# Side-chain swaps in a minibinder for cytochrome c oxidase assembly factor 6

The target is cytochrome c oxidase assembly factor 6 from Saccharomycetales.

Target sequence: MGLFSSSSSQQSSTTVAPNRSKREQCWESRDLYLDCLEQNKIDNPNDVKKYQEELKKCQKQSDAFDRDCAKSWVSYFKDKYVVDLKKERFLREMEEKGGKQLPFPIQRK

Starting binder: QNYSELLTEENVLRNAKLFQETLQNIDKYLDRGESPEFKERYLSQYSAEQQEFIKAIFHLFLN

Backbone model:
Amino acid sequence: MGLFSSSSSQQSSTTVAPNRSKREQCWESRDLYLDCLEQNKIDNPNDVKKYQEELKKCQKQSDAFDRDCAKSWVSYFKDKYVVDLKKERFLREMEEKGGKQLPFPIQRK
Amino acid sequence: QNYSELLTEENVLRNAKLFQETLQNIDKYLDRGESPEFKERYLSQYSAEQQEFIKAIFHLFLN
């Protein structure tokens, strides 16, 4: 008969970001920016000529997004927004024309 | 070339698995940047008819 002790205290410590990681800050600014695009019906934020006036309404959010995320991530999320919106519209229009829901979910991320 | 005519409800339902897989893979193209070599390697595993369907998806959603 034996008793086992688990009171070992050797643990390596790692520093974790205090409240929010830089990635979390980027995601937060991204979401505010993408919400602004949606509210202003901006289908493609890269089409600056077509949406010149609407994009001005999102300038604060765009500045925060550019500040909080790496350039490559900003470009990626803008491109992904356009692709995701096109997917949603295509699937919705197809269901309306054919009267059937397709056998797979719309991807939102 | 009017790729949108290839993406009818009939064609999507007939090729539902391929359509779903291609849409799921589009994000990989955004993440890695589209390259001609990657696109050609990806397409080579499909029949010519399937390749035209996949190209229509790429054209519609990546442009």

Every structure and binding outcome here is predicted, not measured.

## Helix 1 and the target around M94

Binder E9 rests against target M94 and G98. Would you keep the E9K variant or drop it?

Result: Keep it; predicted binding improves greatly, making this the current lead. K9 hydrogen-bonds to the target backbone at M94, G98 and K100, and binder A16 meets target P103. A target helix ends here, and its exposed carbonyl oxygens probably make poor neighbours for an acid.

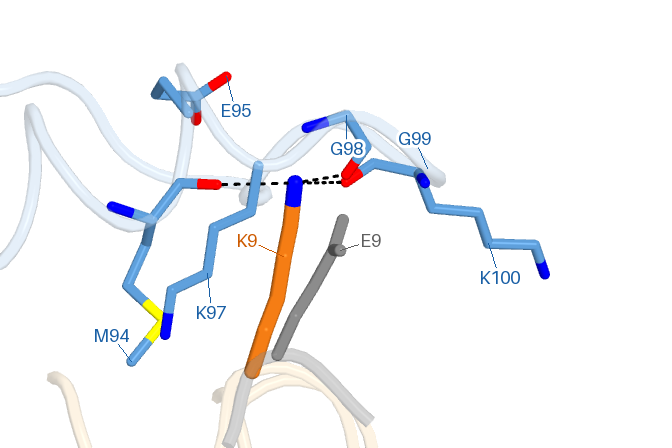
E9K, with the old side chain gray, the new one orange, and target residues including M94, G98 and K100 blue. Dashes in these pictures mark polar contacts in a single prediction; only those that persist from model to model count as bonds in the text.

K9H replaces the lysine making those backbone bonds. Does it weaken or strengthen predicted binding?

Result: It weakens it, so K9 stays. H9 touches target M94 and G98 without the hydrogen bonds; its rigid ring may fit this spot awkwardly.

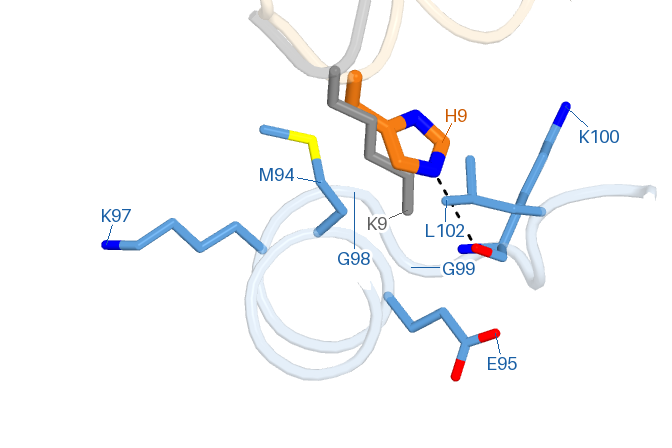
K9H beside target M94, G98 and K100.

## Helix 2 and the target from Y76 to K87

Binder L30 sits against target Y76, D79, K80 and V83, while binder D31 grazes Y76. Before I order L30K with D31L, does the pair hurt binding?

Result: Yes, predicted binding suffers. K30 retains only target Y76 and L31 has no stable partner, although binder R32 gains a salt bridge to target D79. Lost leucine packing is a plausible cause, but the swaps aren't separated.

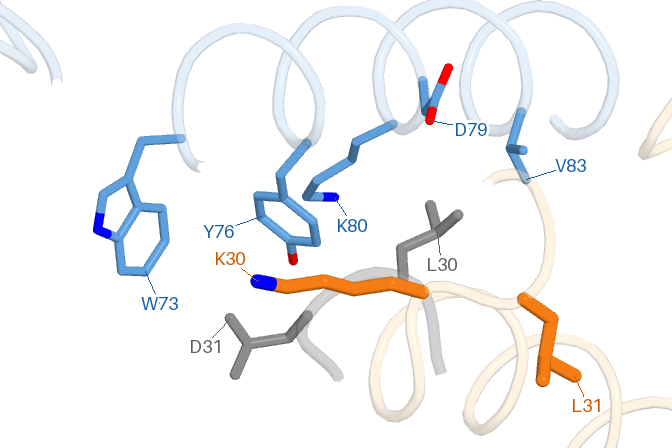
L30K and D31L near target Y76, D79, K80 and V83.

Binder L13 touches target L102, and binder D27 forms salt bridges with target K80 and K87, close to the like-charged D84. Would I regret ordering L13M with D27Y?

Result: Not really; computed binding is about the same, and the current lead stands. M13 touches target K100, L102 and P103. Y27 lies against target K80, V83 and D84 and hydrogen-bonds to D84 and K87, perhaps making up for the lost salt bridges.

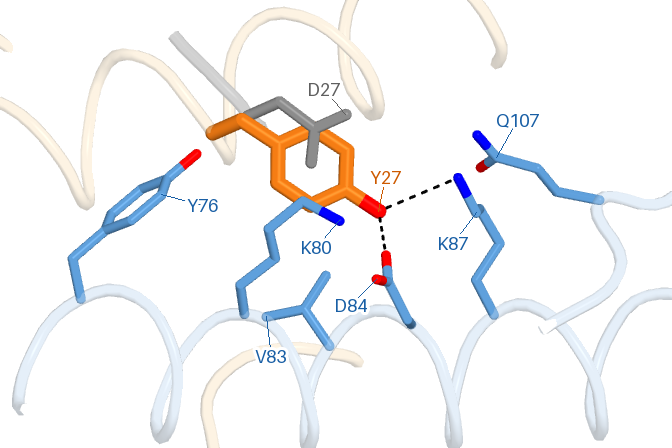
D27Y among target K80, V83, D84 and K87.

Binder Q24 has no lasting contact with the target. Is the Q24K variant predicted to bind more strongly?

Result: No, it appears comparable and isn't kept. Binder A16 picks up target F104, but K24 finds no partner, which probably explains why its charge matters little.

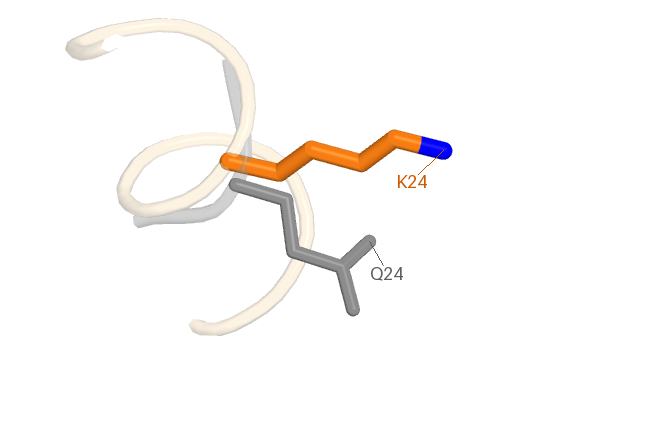
Q24K, with no target residue near enough to draw.

Binder L30 nestles among target Y76, D79, K80 and V83, and binder N63 makes a backbone hydrogen bond with target K86. Would you keep or drop L30D with N63Q?

Result: Drop it; predicted binding suffers badly. D30 loses steady contact, and Q63 only brushes target K86. A short acid seems a poor substitute for leucine near target D79, though either swap could contribute.

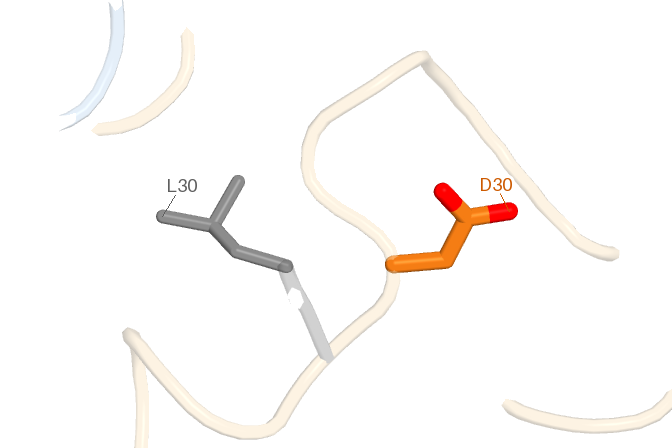
L30D, with the old binder laid onto the new pose and no target residue in drawing range.

D27K reverses the charge that pairs with target K80 and K87. Does it weaken or strengthen modelled binding?

Result: It weakens it sharply, so D27 stays. The binder can no longer be placed with confidence. Repulsion from the two target lysines is a reasonable guess.

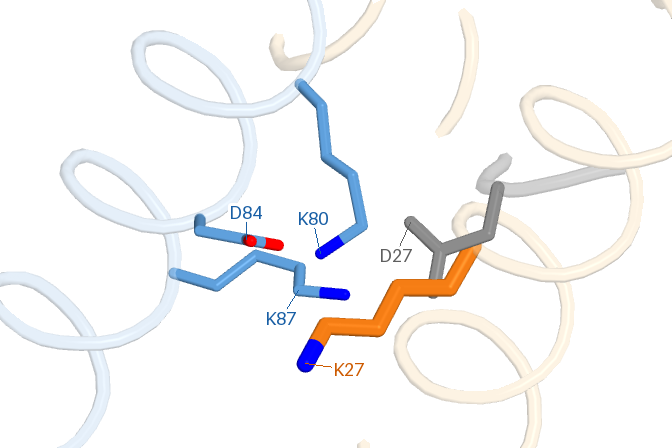
D27K near target K80, D84 and K87.

## The flanks of the interface and target F90

Binder K9 bonds to the target backbone at M94, G98 and K100, while binder D31 skims target Y76. Before K9R with D31E goes on the order sheet, does it hurt binding?

Result: No, it is predicted to help, and this becomes the current lead. R9 keeps the bond to target M94 and touches G98, while E31 lies against target W73 and Y76. Binder V12 and A16 gain target F104, though the A16 contact with target P103 and the binder D27 bridge to target K80 disappear. Glutamate's extra reach may help, but neither swap can claim the credit alone.

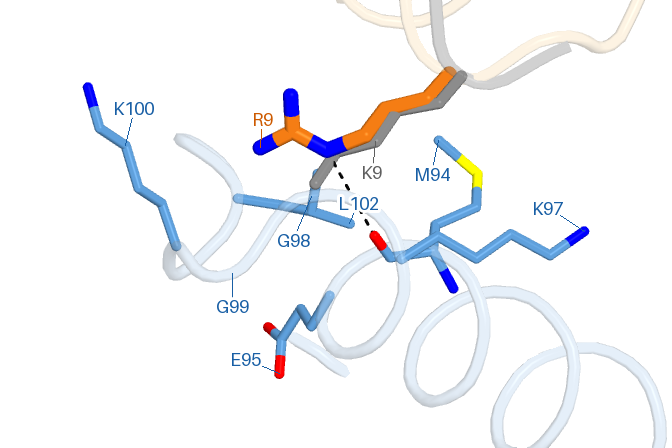
K9R beside target M94, G98 and K100.

Binder L60, in helix 4, leans on target F90. Is L60K something I'd regret ordering?

Result: Probably; predicted binding gets worse. K60 still touches target F90, so the contacts explain little. A charged side chain may simply cover an aromatic ring less well than leucine.

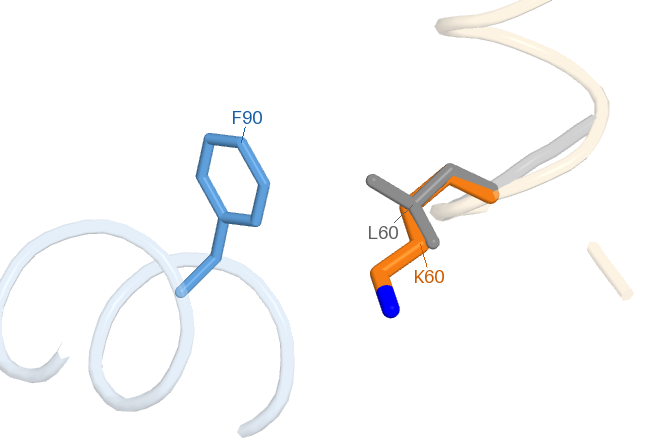
L60K against target F90.

Binder E34 sits in a loop near another acid, target D79. Is the E34K variant predicted to bind more strongly?

Result: Yes, it appears to, and it becomes the current lead. K34 forms a salt bridge with target D79. Turning repulsion into attraction likely outweighs the loss of binder Q20's contact with target F104.

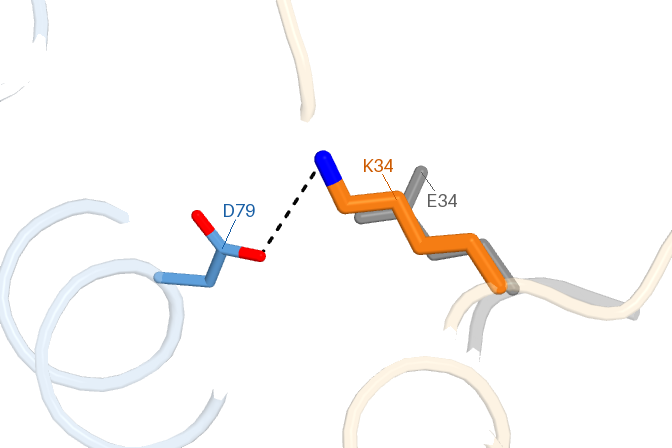
E34K beside target D79.

## Around target K87 and M94

Binder L23, within helix 2, rests on target K87. Would you keep the L23P variant or drop it?

Result: Drop it; computed binding falls steeply. No reliable pose emerges. Proline lacks the backbone hydrogen that a helix needs, so it probably distorts this stretch of the binder.

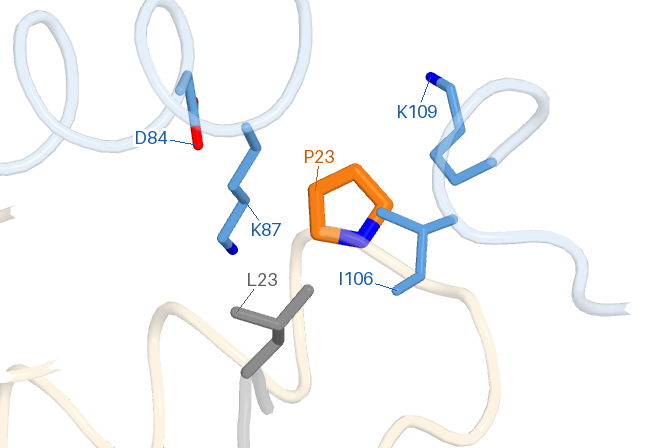
L23P laid onto the earlier design's pose, near target D84, K87 and I106.

Binder R9 touches target M94 and G98 and bonds to the M94 backbone. Does R9T weaken or strengthen predicted binding?

Result: Neither; it holds steady, and R9 stays. T9 keeps only the packing against target M94, while binder Q20 regains target F104. This suggests that neither a positive charge nor the backbone bond is essential here in the current lead.

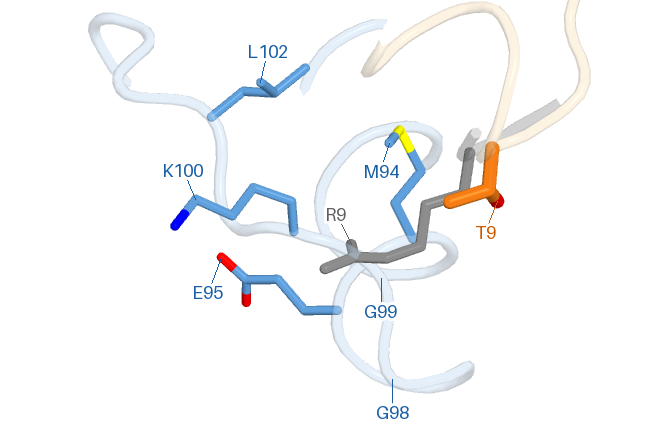
R9T beside target M94 and G98.

## Around target V83 and Y76

Binder L62, in helix 4, makes only glancing contact with target V83 and K86. Before I order L62Y, does it hurt binding?

Result: Yes, predicted binding suffers greatly. Y62 settles against target V83, and binder Q20 and D27 regain target F104 and K80, respectively. These added contacts don't explain the loss.

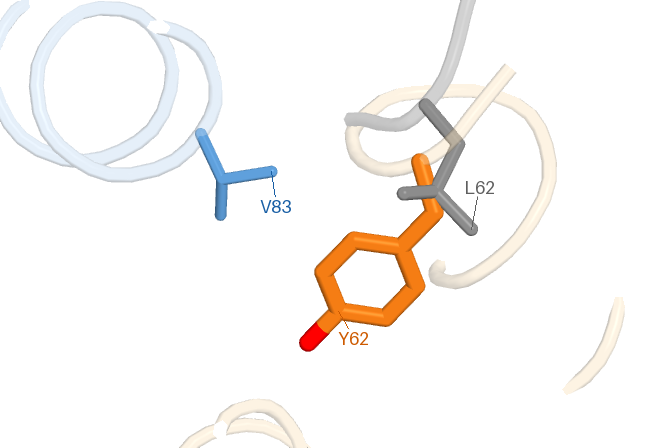
L62Y next to target V83.

Binder L30 covers target Y76, D79, K80 and V83, with binder E31 also on Y76. Would I regret ordering L30E with E31R?

Result: Probably; modelled binding gets much worse. E30 has no steady contact, R31 touches target D79, and binder K34 loses its bridge to that residue. An acid may again be unwelcome at position 30, or arginine may disturb the bridge.

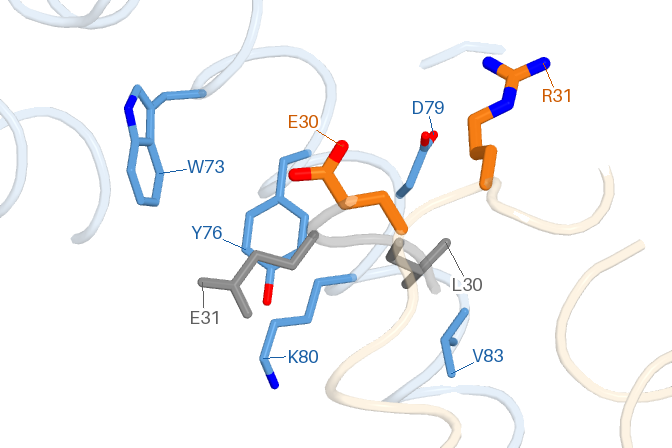
L30E and E31R near target W73, Y76, D79 and V83.

L30Y alone replaces the leucine on that same patch with an aromatic ring. Is this variant predicted to bind more strongly?

Result: No, it appears to bind far more weakly, so L30 stays. Y30 holds target Y76 and D79 but loses K80 and V83, and contacts gained elsewhere don't compensate. The patch seems to need leucine's shape as well as its nonpolar surface.

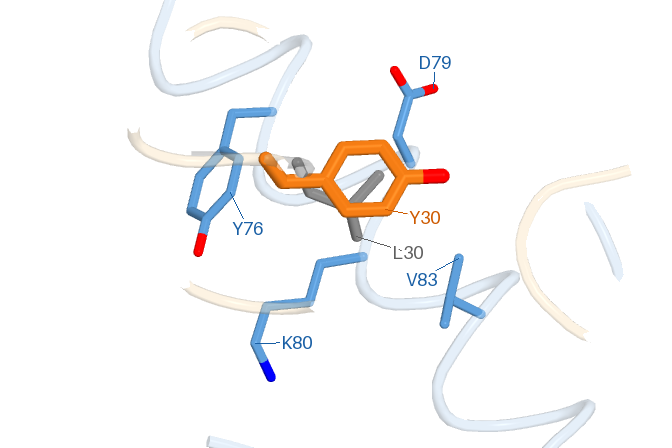
L30Y among target Y76, D79, K80 and V83.

## Target F90 and the L102 to I106 stretch

Binder Q20 touches target I106, and binder F61 lies across target K86, K87 and F90. Would you keep or drop Q20V with F61Q?

Result: Drop it; predicted binding is far poorer. There is no trustworthy pose to inspect. Losing the phenylalanine ring is a likely cause, but Q20V may share the blame.

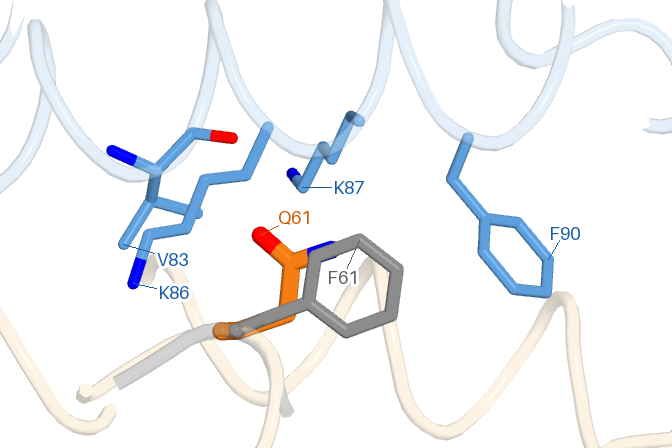
F61Q laid onto the earlier design's pose, near target K86, K87 and F90.

Binder V12 tucks against target F90 and M94. Does V12A weaken or strengthen computed binding?

Result: It weakens it. A12 scarcely reaches target M94, the pose shifts, and binder R9 loses its backbone bond and its contact with target G98. Valine's bulk probably helps seat helix 1.

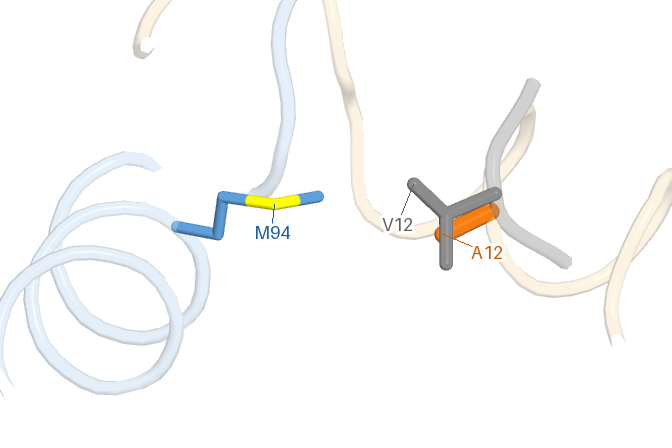
V12A near target M94, with the old binder laid onto the new pose.

Binder L13 contacts target L102, while binder L62 grazes target V83 and K86. Before I order L13M with L62Y, does the pair hurt binding?

Result: Yes, predicted binding drops heavily. M13 moves to target P103, Y62 meets target V83, and binder N63 loses its bond to target K86, although other contacts form. L62Y is the likelier cause, since it does similar damage alone.

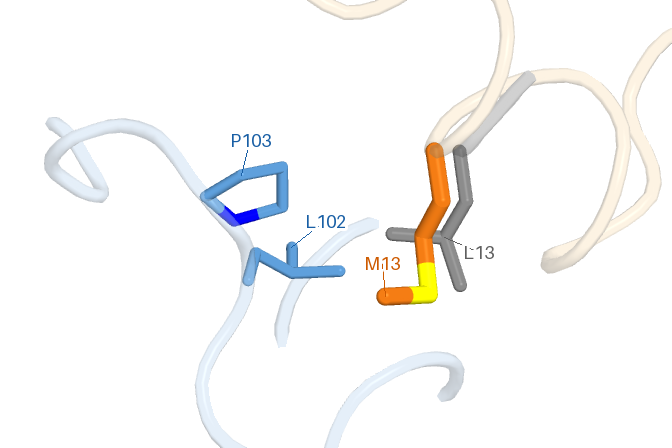
L13M beside target L102 and P103.

Binder F19 rests on target F90 and I106, and binder K34 pairs with target D79. Is F19M with K34H something I'd regret ordering?

Result: Probably; binding is expected to worsen. M19 touches target F90 and F104, H34 hydrogen-bonds to target D79, and binder V12 loses target M94. Giving up the aromatic ring, the salt bridge or both could account for it.

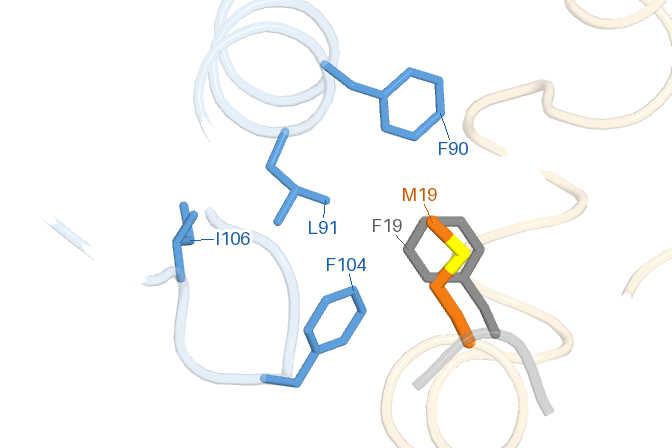
F19M among target F90, L91, F104 and I106.

## What this target wants from a binder

The best design overall is the variant that adds E34K to K9R and D31E. It differs from the start by E9R, D31E and E34K, and is predicted to bind far better, with a confidently modelled interface.

Final binder: QNYSELLTRENVLRNAKLFQETLQNIDKYLERGKSPEFKERYLSQYSAEQQEFIKAIFHLFLN

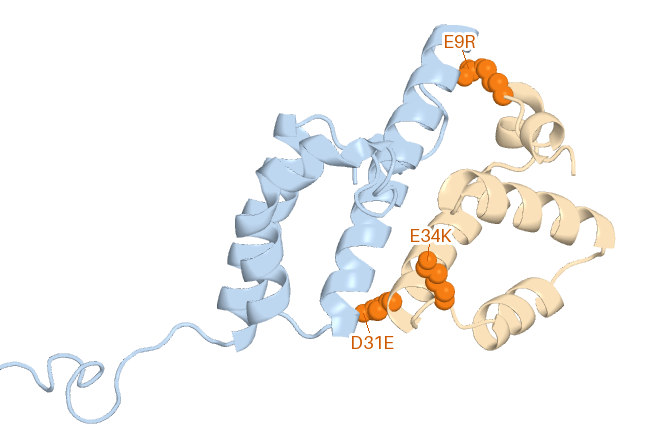
The final complex, with the target pale blue, the binder pale orange and side chains that differ from the start as orange spheres.

The predictions favor a nonpolar cluster around target F90, supplied by binder V12, F19, L60 and F61, with L23 alongside on target K87. Single swaps support V12 and L60, while the case for F19 and F61 rests on paired ones. On the target patch between Y76 and V83, they favor leucine at binder position 30: every variant replacing it fares worse.

At the edges, they favor lysine at binder position 34, opposite target D79, and a non-acidic residue at position 9, where lysine, arginine and threonine all serve but histidine trails lysine. Binder E31 reaches target Y76, though its own contribution is untested. Position 27 suits a partner for target K87, either aspartate or, alongside L13M, tyrosine.

In the binder, the predictions argue against lysine at 27 or 60, proline at 23, alanine at 12, and tyrosine at 30 or 62. As L62Y shows, more contact does not always mean better predicted binding.